# Redesigning a minibinder against the Mst2 acetyltransferase domain

A protein surface built from helices, strands and loops poses a double chemical problem. Its nonpolar side chains need covering, while its charges and exposed backbone groups need partners to replace the water that binding removes. Here that surface belongs to the MYST-type HAT domain of histone acetyltransferase Mst2 from *Schizosaccharomyces pombe*, and the binder is a 68-residue miniprotein.

Target sequence: PQPTSIRYLYFGTYRIKPWYTSPYPEEYSCAKNLYICESCLKYMNSDHVLQRHKMKCSWSYPPGDEIYRDKNISIFEVDGQRQPIYCQNLCLLAKMFLHSKMLYYDVEPFLFYVLTEFDGQECKVIGYFSKEKRSASDYNVSCILTLPIYQRRGYGVFLIDFSYLLTQVEGKLGSPEKPLSDLGLVTYRSYWKMRVAKALLEITTPISINAIAKSTSMVCDDVISTLESLSVFKYDPLKKKYVLQLKRDELENVYKAWNIKHPQRVNPKLLRWTP

Starting binder: MTENELFVKFMRELVKKFPDIEVVIAGWDPDGKIGPIYFVPPEDNPDDEDAFFEAEKKYKEALEKLKK

The two are predicted to dock like this:
């Protein structure tokens, strides 16, 4: 039999068209429709099976430690070693919306930070990022996804900000693992501009690139790339040195516009986490 | 390769290879423009100081070739 792409994913009250093929087992990857329980992420091939499963499923939140809560928004740390089935199901779900995702079943080396919103009965998954427990390459994010039904609401930036908060608490510098999706790259560049803009606006004495990196928890290469995106390095013949062609009022406008666009912010005081 | 790209390449090289070299942005001037970028070589490491000046020499030579 020819395998066919899953045409529709049923997730909660939503019917979502997958963007990419995900390697579900053959019984499910050949089905026209895929049904996923929003609580435990179990995949099933009919609505009838899903409805019977929901009658028995006792899960109301991801199976991990709730390390952040702000009103109805929570983030859970889920260990791939301790909860391999949940994390595998999360990766398979994520692959439907991530072109370059490569790891689906070998989840043991990863922690999964799952963003949820409580609806009065259960914590429903909005998105997540994963992080290697022991990264050789300063990666603070391996994969990151906001589900399509929740995109363009600031959750992607929220997840990025949270990933850097964890990096800051660890006393490290971090960068996302490449390649990023097109949407991921746009979101990271916007976030990086905000963080570097804030650091530049706060300058009272000369500041090194390493100091900016330390204050933002961003690797130096990302700081330099962000400085390039904010302006052009230009030789000033009067000073006989390179300058960044940038005015303070322009930078204040960048920072102000970002804050207006992203009112939902990570509050570091609400983090309950140790590395 | 533009002059800007060459300068950025040099700056990345310094930051990556010489953790004791500071690539420094001076603060805001009275006109609200950010000040010049300069490099502070390590005082306590003569081998790194020599390597910095050699890298700077190579950058200046590349810049001259770019200007033709």
């Amino acid at each position: 039999p020819q395998p066919t792409s899953i045409r529709y994913l049923y997730f909660g009250t939503y019917r979502i068209k997958p963007w990419y093929t995900s390697p579900y087992p053959e019984e499910y990857s050949c089905a026209k429709n895929l049904y996923i329980c929003e609580s435990c992420l179990k995949y099933m091939n009919s609505d009838h099976v899903l409805q019977r499963h929901k009658m028995k499923c006792s899960w109301s939140y991801p199976p991990g430690d709730e390390i952040y809560r702000d009103k109805n928004i929570s983030i859970f740390e889920v260990d791939g070693q301790r909860q391999p089935i949940y994390c595998q199901n999360l990766c398979l779900l994520a692959k439907m919306f991530l072109h370059s995702k490569m790891l689906y079943y070998d989840v043991e080396p990863f922690l999964f930070y799952v963003l949820t919103e409580f609806d009065g009965q259960e914590c429903k998954v909005i998105g997540y990022f994963s992080k290697e427990k022991r990264s050789a390459s300063d990666y603070n994010v391996s994969c990151i996804l906001t589900l399509p039904i929740y995109q363009r609401r600031g959750y992607g930036v929220f997840l990025i900000d949270f990933s850097y908060l964890l990096t800051q608490v660890e006393g490290k510098l971090g960068s996302p693992e490449k390649p990023l999706s097109d949407l991921g790259l746009v979101t990271y560049r916007s976030y990086w501009k905000m963080r570097v803009a804030k650091a530049l606006l706060e300058i009272t004495t000369p500041i090194s690139i390493n100091a900016i990196a330390k204050s933002t928890s961003m690797v130096c290469d990302d700081v330099i790339s962000t400085l390039e995106s904010l302006s052009v390095f230009k030789y000033d013949p009067l000073k006989k040195k390179y300058v960044l062609q940038l005015k303070r009022d322009e930078l204040e406008n960048v920072y102000k516009a970002w804050n207006i666009k992203h009112p939902q912010r990570v509050n570091p005081k609400l983090l309950r986490w140790t590395p | 390769m533009t002059e800007n790209e060459l300068f950025v390449k040099f700056m990345r090289e310094l930051v990556k290879k010489f953790p004791d070299i500071e690539v420094v942005i001076a603060g805001w001037d009275p006109d609200g423009k950010i000040g010049p970028i300069y490099f502070v070589p390590p005082e306590d490491n003569p081998d790194d100081e020599d390597a910095f000046f050699e890298a700077e020499k190579k950058y200046k030579e590349a810049l001259e070739k770019l200007k033709k």

The structures and outcomes below are computed by a structural model: plausible predictions, unchecked by experiment.

Initially, the binder's first helix lies against the target's Ile224 and Phe233, while its strand and loop residues hydrogen-bond to the target's backbone. Each trial alters the parent sequence, meaning the best design so far.

## Trial 1: V23I

Given V23I, the variant is expected to surpass the parent sequence in binding the target. Like valine, the binder's Ile23 packs against the target's Ile209 and pairs with its backbone. Isoleucine keeps the β-branching that suits a strand and adds a carbon, which may fill this nonpolar spot better. The binder's Ile34 also gains contact with the target's Leu200. V23I is carried forward.

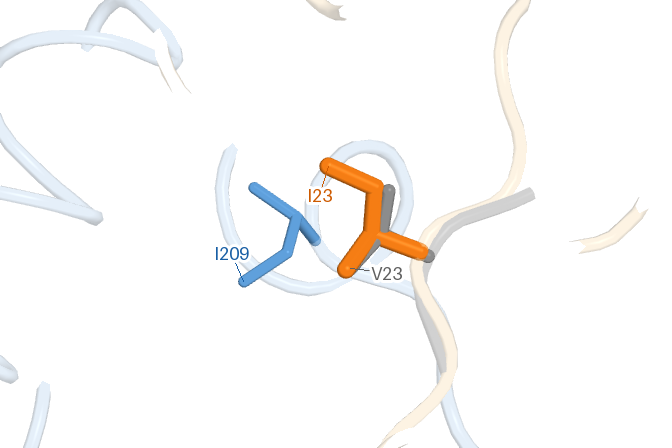
V23I beside the target's Ile209, with the old side chain gray, the new one orange and target residues blue. Dashes in these pictures mark polar contacts in a single prediction; the text counts only contacts that most of the models share.

## Trial 2: I37F

Relative to the parent sequence, I37F makes a far poorer predicted binder. The binder's Ile37 rests on the target's Phe233 and forms a backbone hydrogen bond with Tyr242. With phenylalanine, no reliable bound arrangement emerges, perhaps because a rigid ring cannot fit there. Ile37 stays.

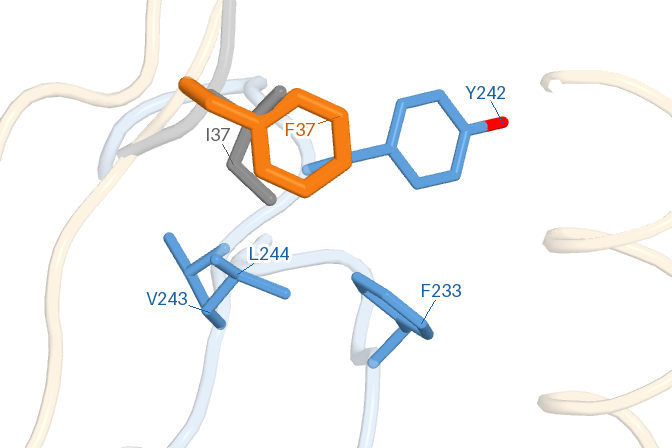
I37F with the target's Phe233, Tyr242, Val243 and Leu244.

## Trial 3: I23L and K33Y

For this binder, I23L with K33Y is predicted to hinder binding severely. Leu23 preserves the contacts with the target's Ile209. Tyr33 exchanges lysine's packing on the target's Lys247 for Ile203 and Leu246, but the binder's Arg12 and Asp29 lose salt bridges to the target's Glu228 and Lys239. Either change could be responsible, and neither is kept.

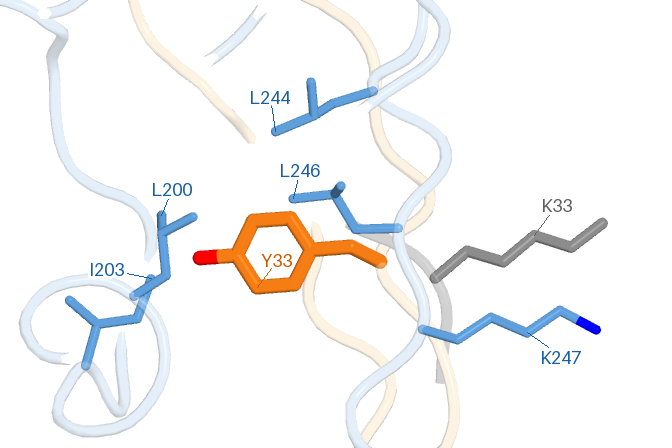
K33Y with the target's Leu200, Ile203, Leu244, Leu246 and Lys247.

## Trial 4: M11L and A26P

Given M11L and A26P, the variant should outperform the parent sequence in modelled binding. The binder's Leu11 covers the target's Ile224 and Phe233, as methionine does, while Pro26, like alanine, only grazes the loop around the target's Pro206. Both new residues are less flexible, which may reduce the cost of ordering the binder, though their contributions cannot be separated.

The binder's Phe7 gains packing on the target's Lys234, and its Trp28 and Ile34 on Leu246. The salt bridges lost in trial 3 disappear here too, so their loss alone probably does not explain that result. Both changes join the parent sequence.

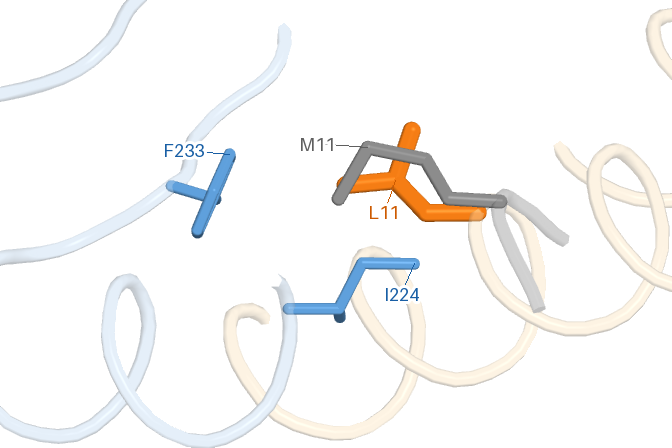
M11L with the target's Ile224 and Phe233.

## Trial 5: Y38D

Compared with the parent sequence, Y38D yields a much poorer binder in the model. The binder's Tyr38 only brushes the target's Pro206, whereas aspartate forms a salt bridge with Lys241. However, the binder's Phe39 and Glu56 lose contacts with the target's Tyr242. Aspartate is a poor strand former and may unsettle this region. Tyr38 stays.

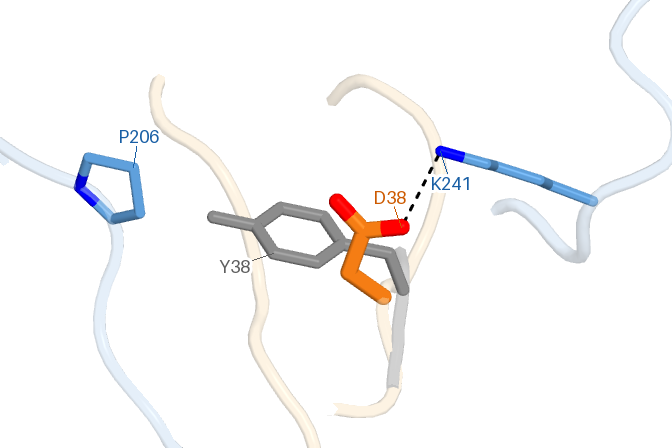
Y38D with the target's Pro206 and Lys241.

## Trial 6: I34L and V40P

Together, I34L and V40P are predicted to hinder binding. The binder's residue 34 still packs on the target's Leu244 and Leu246, and residue 40 has no lasting target contact in either form. The contacts leave the decline unexplained; leucine's shape or proline's constraint on a strand could matter. Both are discarded.

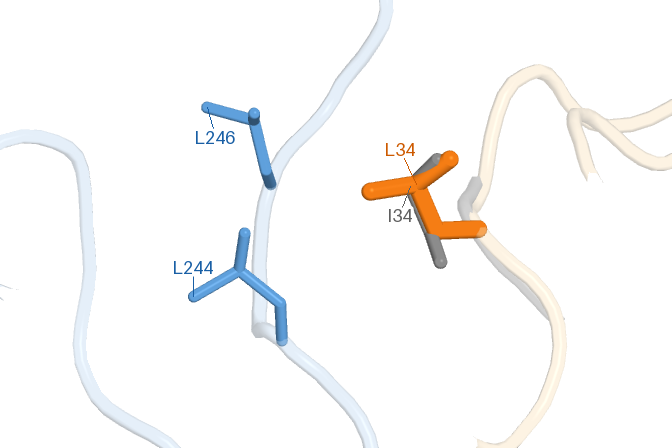
I34L with the target's Leu244 and Leu246.

## Trial 7: N4V and N45D

Given N4V and N45D, the variant is expected to fall short of the parent sequence in binding. The binder's Asn4 packs on the target's Val232 and hydrogen-bonds to the backbone of Phe233. Valine's side chain cannot make that bond and hardly reaches Phe233. Binder residue 45 makes no steady contact before or after, so suspicion falls on N4V, without proof. Neither is retained.

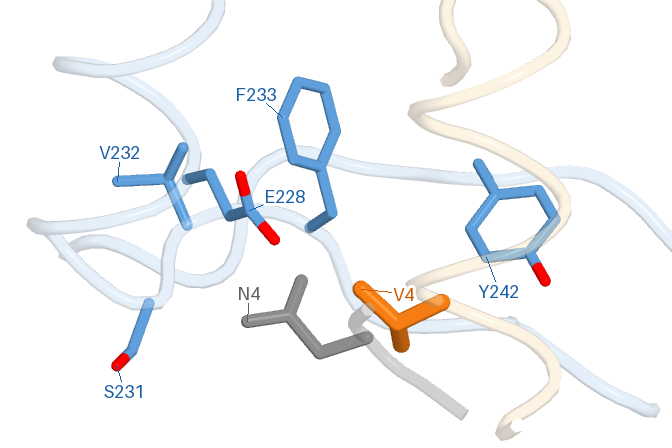
N4V with the target's Glu228, Ser231, Val232, Phe233 and Tyr242.

## Trial 8: E56M

Relative to the parent sequence, E56M gives a poorer predicted binder. Glu56, in the binder's second helix, packs against and hydrogen-bonds to the target's Tyr242. Methionine makes no persistent contact, and the binder's Tyr59 loses its packing on the target's Tyr235. The carboxylate probably helps hold this helix in place. Glu56 stays.

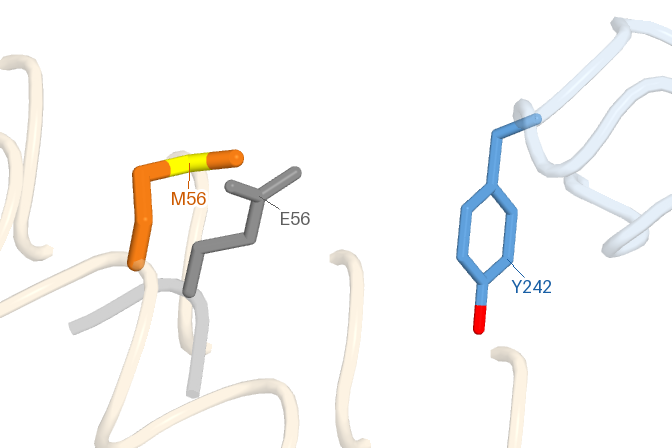
E56M beside the target's Tyr242.

## Trial 9: E3S

For this binder, E3S is computed to hinder binding greatly. Glu3, in the first helix, only skims the target's Phe233, Lys234 and Tyr235; serine merely skims Tyr242. The binder's Phe7 loses the target's Lys234, and its Phe39 and Glu56 lose contacts with Tyr242. Glutamate may help indirectly, since a negative charge stabilizes the start of a helix. E3S is dropped.

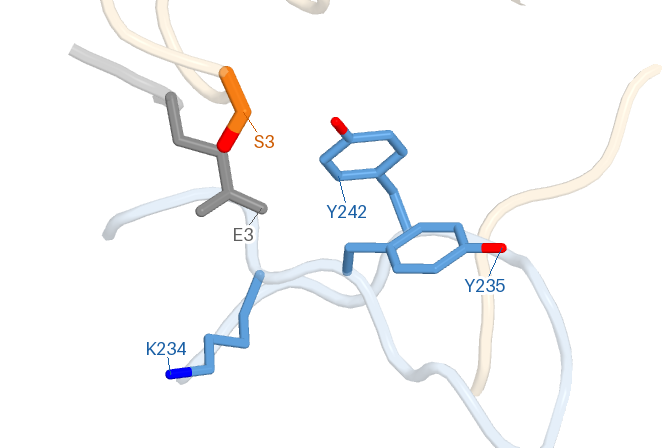
E3S with the target's Lys234, Tyr235 and Tyr242.

## Trial 10: N4V and K68E

With N4V and K68E, predicted binding falls short of the parent sequence's. The binder's Val4 now packs on the target's Phe233, but again lacks asparagine's hydrogen bond. Its terminal residue 68 has no stable target contact either way. Two declines sharing N4V suggest that the bond matters, although neither isolates it. Both changes are set aside.

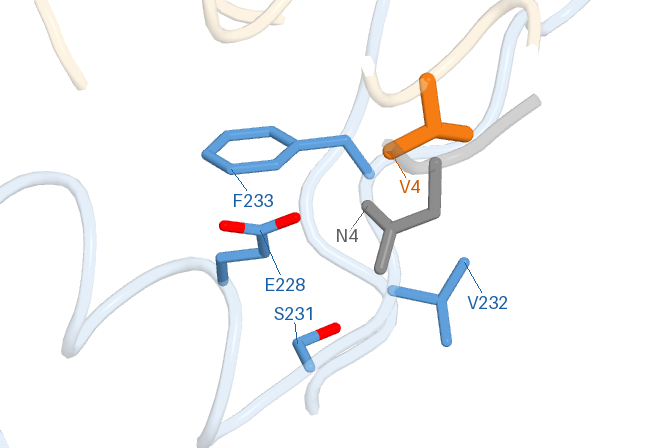
N4V with the target's Glu228, Ser231, Val232 and Phe233.

## Trial 11: E3K

Against the parent sequence, E3K makes a poorer binder in the model. Lysine trades glutamate's faint contacts for a glancing one with the target's Tyr242. The binder's Phe7 again loses the target's Lys234, and its Lys60 loses a hydrogen bond to Tyr235. Reversing the charge costs less than removing it with serine, so charge cannot be the whole explanation. Glu3 stays.

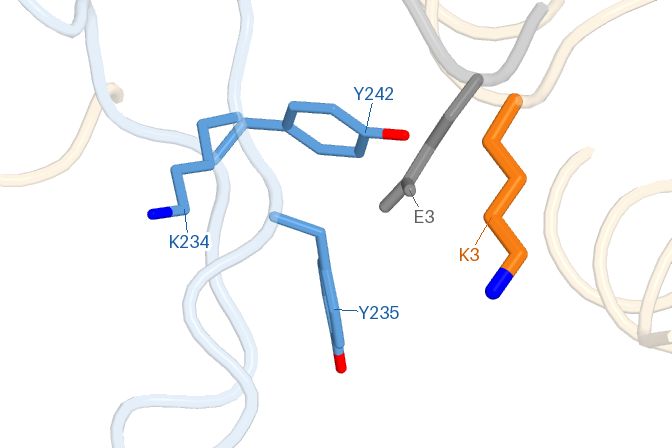
E3K with the target's Lys234, Tyr235 and Tyr242.

## Trial 12: I25W

In this binder, I25W is predicted to hinder binding sharply. Ile25, in a loop, pairs with the backbone of the target's Ile207. Tryptophan packs on the target's Ile203, Ile207, Leu244 and Leu246, but that pairing breaks and the binder shifts, its Asn4 and Val8 losing contacts with the target's Phe233. The bulky ring apparently fits only by displacing the binder. Ile25 stays.

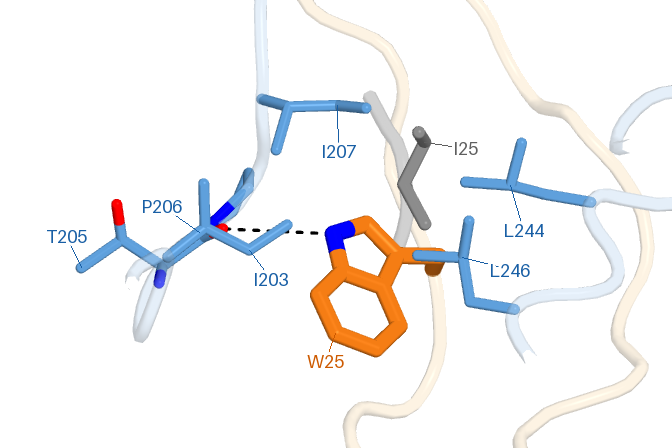
I25W with the target's Ile203, Ile207, Leu244 and Leu246, the old binder laid onto the new pose.

## Trial 13: G32A and P36Q

Given G32A and P36Q, the variant is expected to bind far less well than the parent sequence. The binder's loop residue Gly32 hydrogen-bonds to the backbone of the target's Arg248, and alanine loses this link. Gln36 replaces proline's packing on the target's Lys241 with a hydrogen bond to Lys239 and packing on Val243. The binder moves, breaking the backbone pairings of its Ile23 and Ile25 with the target's Ile209 and Ile207. This trial cannot divide the blame, and neither change is kept.

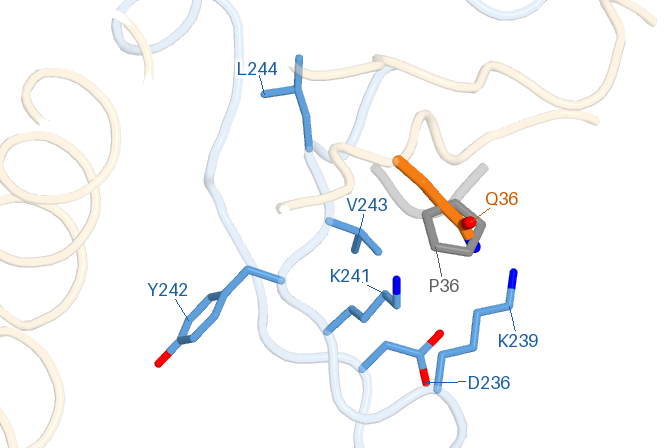
P36Q with the target's Lys239, Lys241, Tyr242 and Val243.

## Trial 14: I37Y

Relative to the parent sequence, I37Y makes a far weaker predicted binder. The binder's Ile37 now nestles among the target's Phe233, Tyr242 and Leu244. Tyrosine, like phenylalanine, leaves the model without a dependable complex, suggesting too little room for an aromatic ring. Ile37 stays.

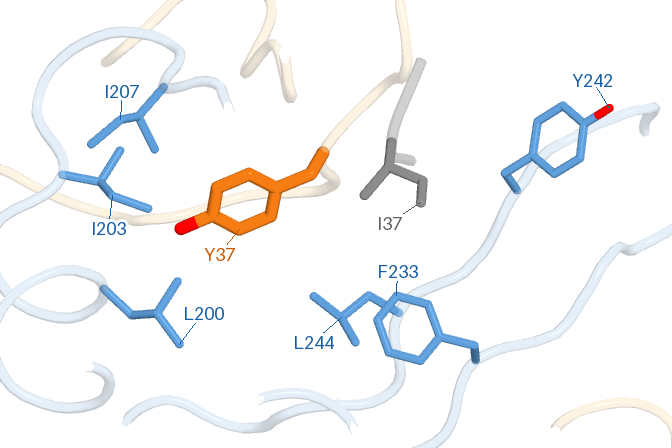
I37Y with the target's Phe233, Tyr242 and Leu244, the variant laid onto the earlier design's pose.

## Trial 15: G32A

On its own, G32A is predicted to hinder binding drastically. Whereas the binder's Gly32 pairs with the target's Arg248, the alanine variant cannot be placed with confidence. Glycine probably allows a backbone angle or close approach that a methyl group prevents. This change could account for trial 13, leaving the effect of P36Q unknown. Gly32 stays.

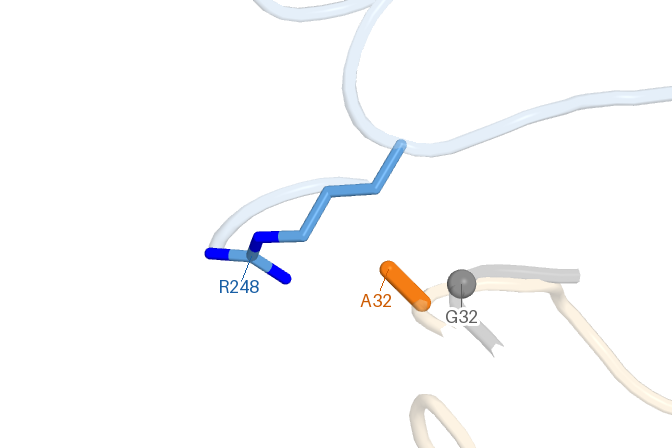
G32A beside the target's Arg248.

## Trial 16: E3L

Given E3L, the variant is expected to fall far short of the parent sequence in binding. Leucine gives up glutamate's light contacts and scarcely touches the target's Tyr242. As with serine and lysine, the binder's Phe7 loses the target's Lys234. Glutamate may help position the first helix, though its own contacts do not show how. E3L is not kept.

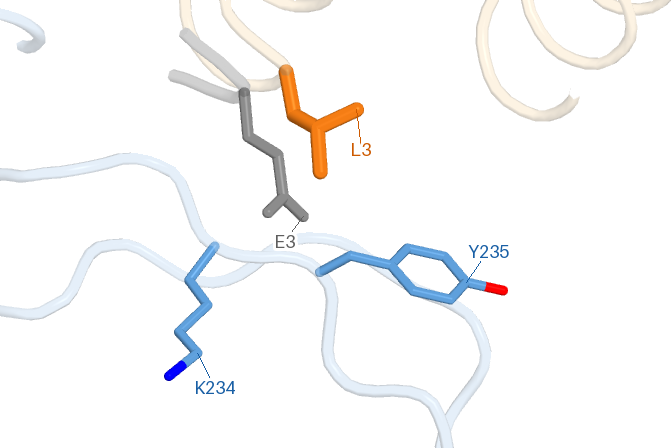
E3L with the target's Lys234 and Tyr235.

## The resulting design

The best design comes from trial 4 and carries M11L, V23I and A26P. It is predicted to bind far better than the starting design, with a confidently modelled interface.

Final binder: MTENELFVKFLRELVKKFPDIEIVIPGWDPDGKIGPIYFVPPEDNPDDEDAFFEAEKKYKEALEKLKK

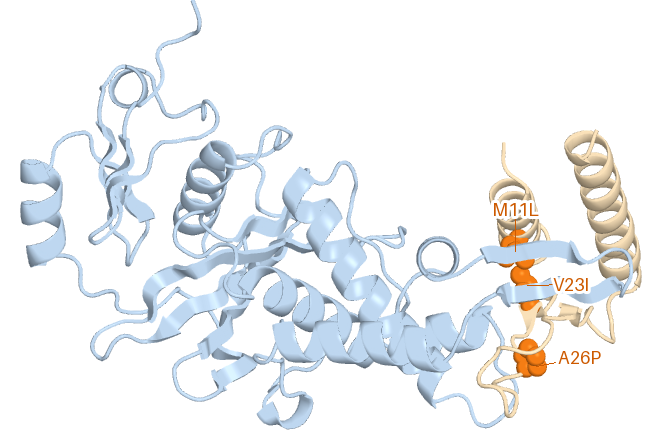
The final complex, with the target pale blue, the binder pale orange and side chains that differ from the start as orange spheres.

## What this target wants from a binder

The predictions favor nonpolar side chains that fit without disturbing backbone hydrogen bonds. The binder's Phe7, Val8, Leu11 and Val15 cover the target's patch around Ile224 and Phe233, with binder Arg12 pairing with target Asp221 alongside. Isoleucines at binder positions 23, 25 and 37 pair with the target's backbone at Ile209, Ile207 and Tyr242. The binder's Trp28, never varied, and Ile34 cover the leucines around the target's Leu246, and its Gly32 meets the backbone of Arg248.

Around this core, the predictions favor keeping the binder's Glu56 for the target's Tyr242, probably Asn4 for the backbone of Phe233, and Glu3 and Tyr38 despite their faint contacts. They disfavor aromatic rings at binder position 37, tryptophan at 25, even a methyl side chain at 32, and new contacts gained at the expense of the binder's overall placement.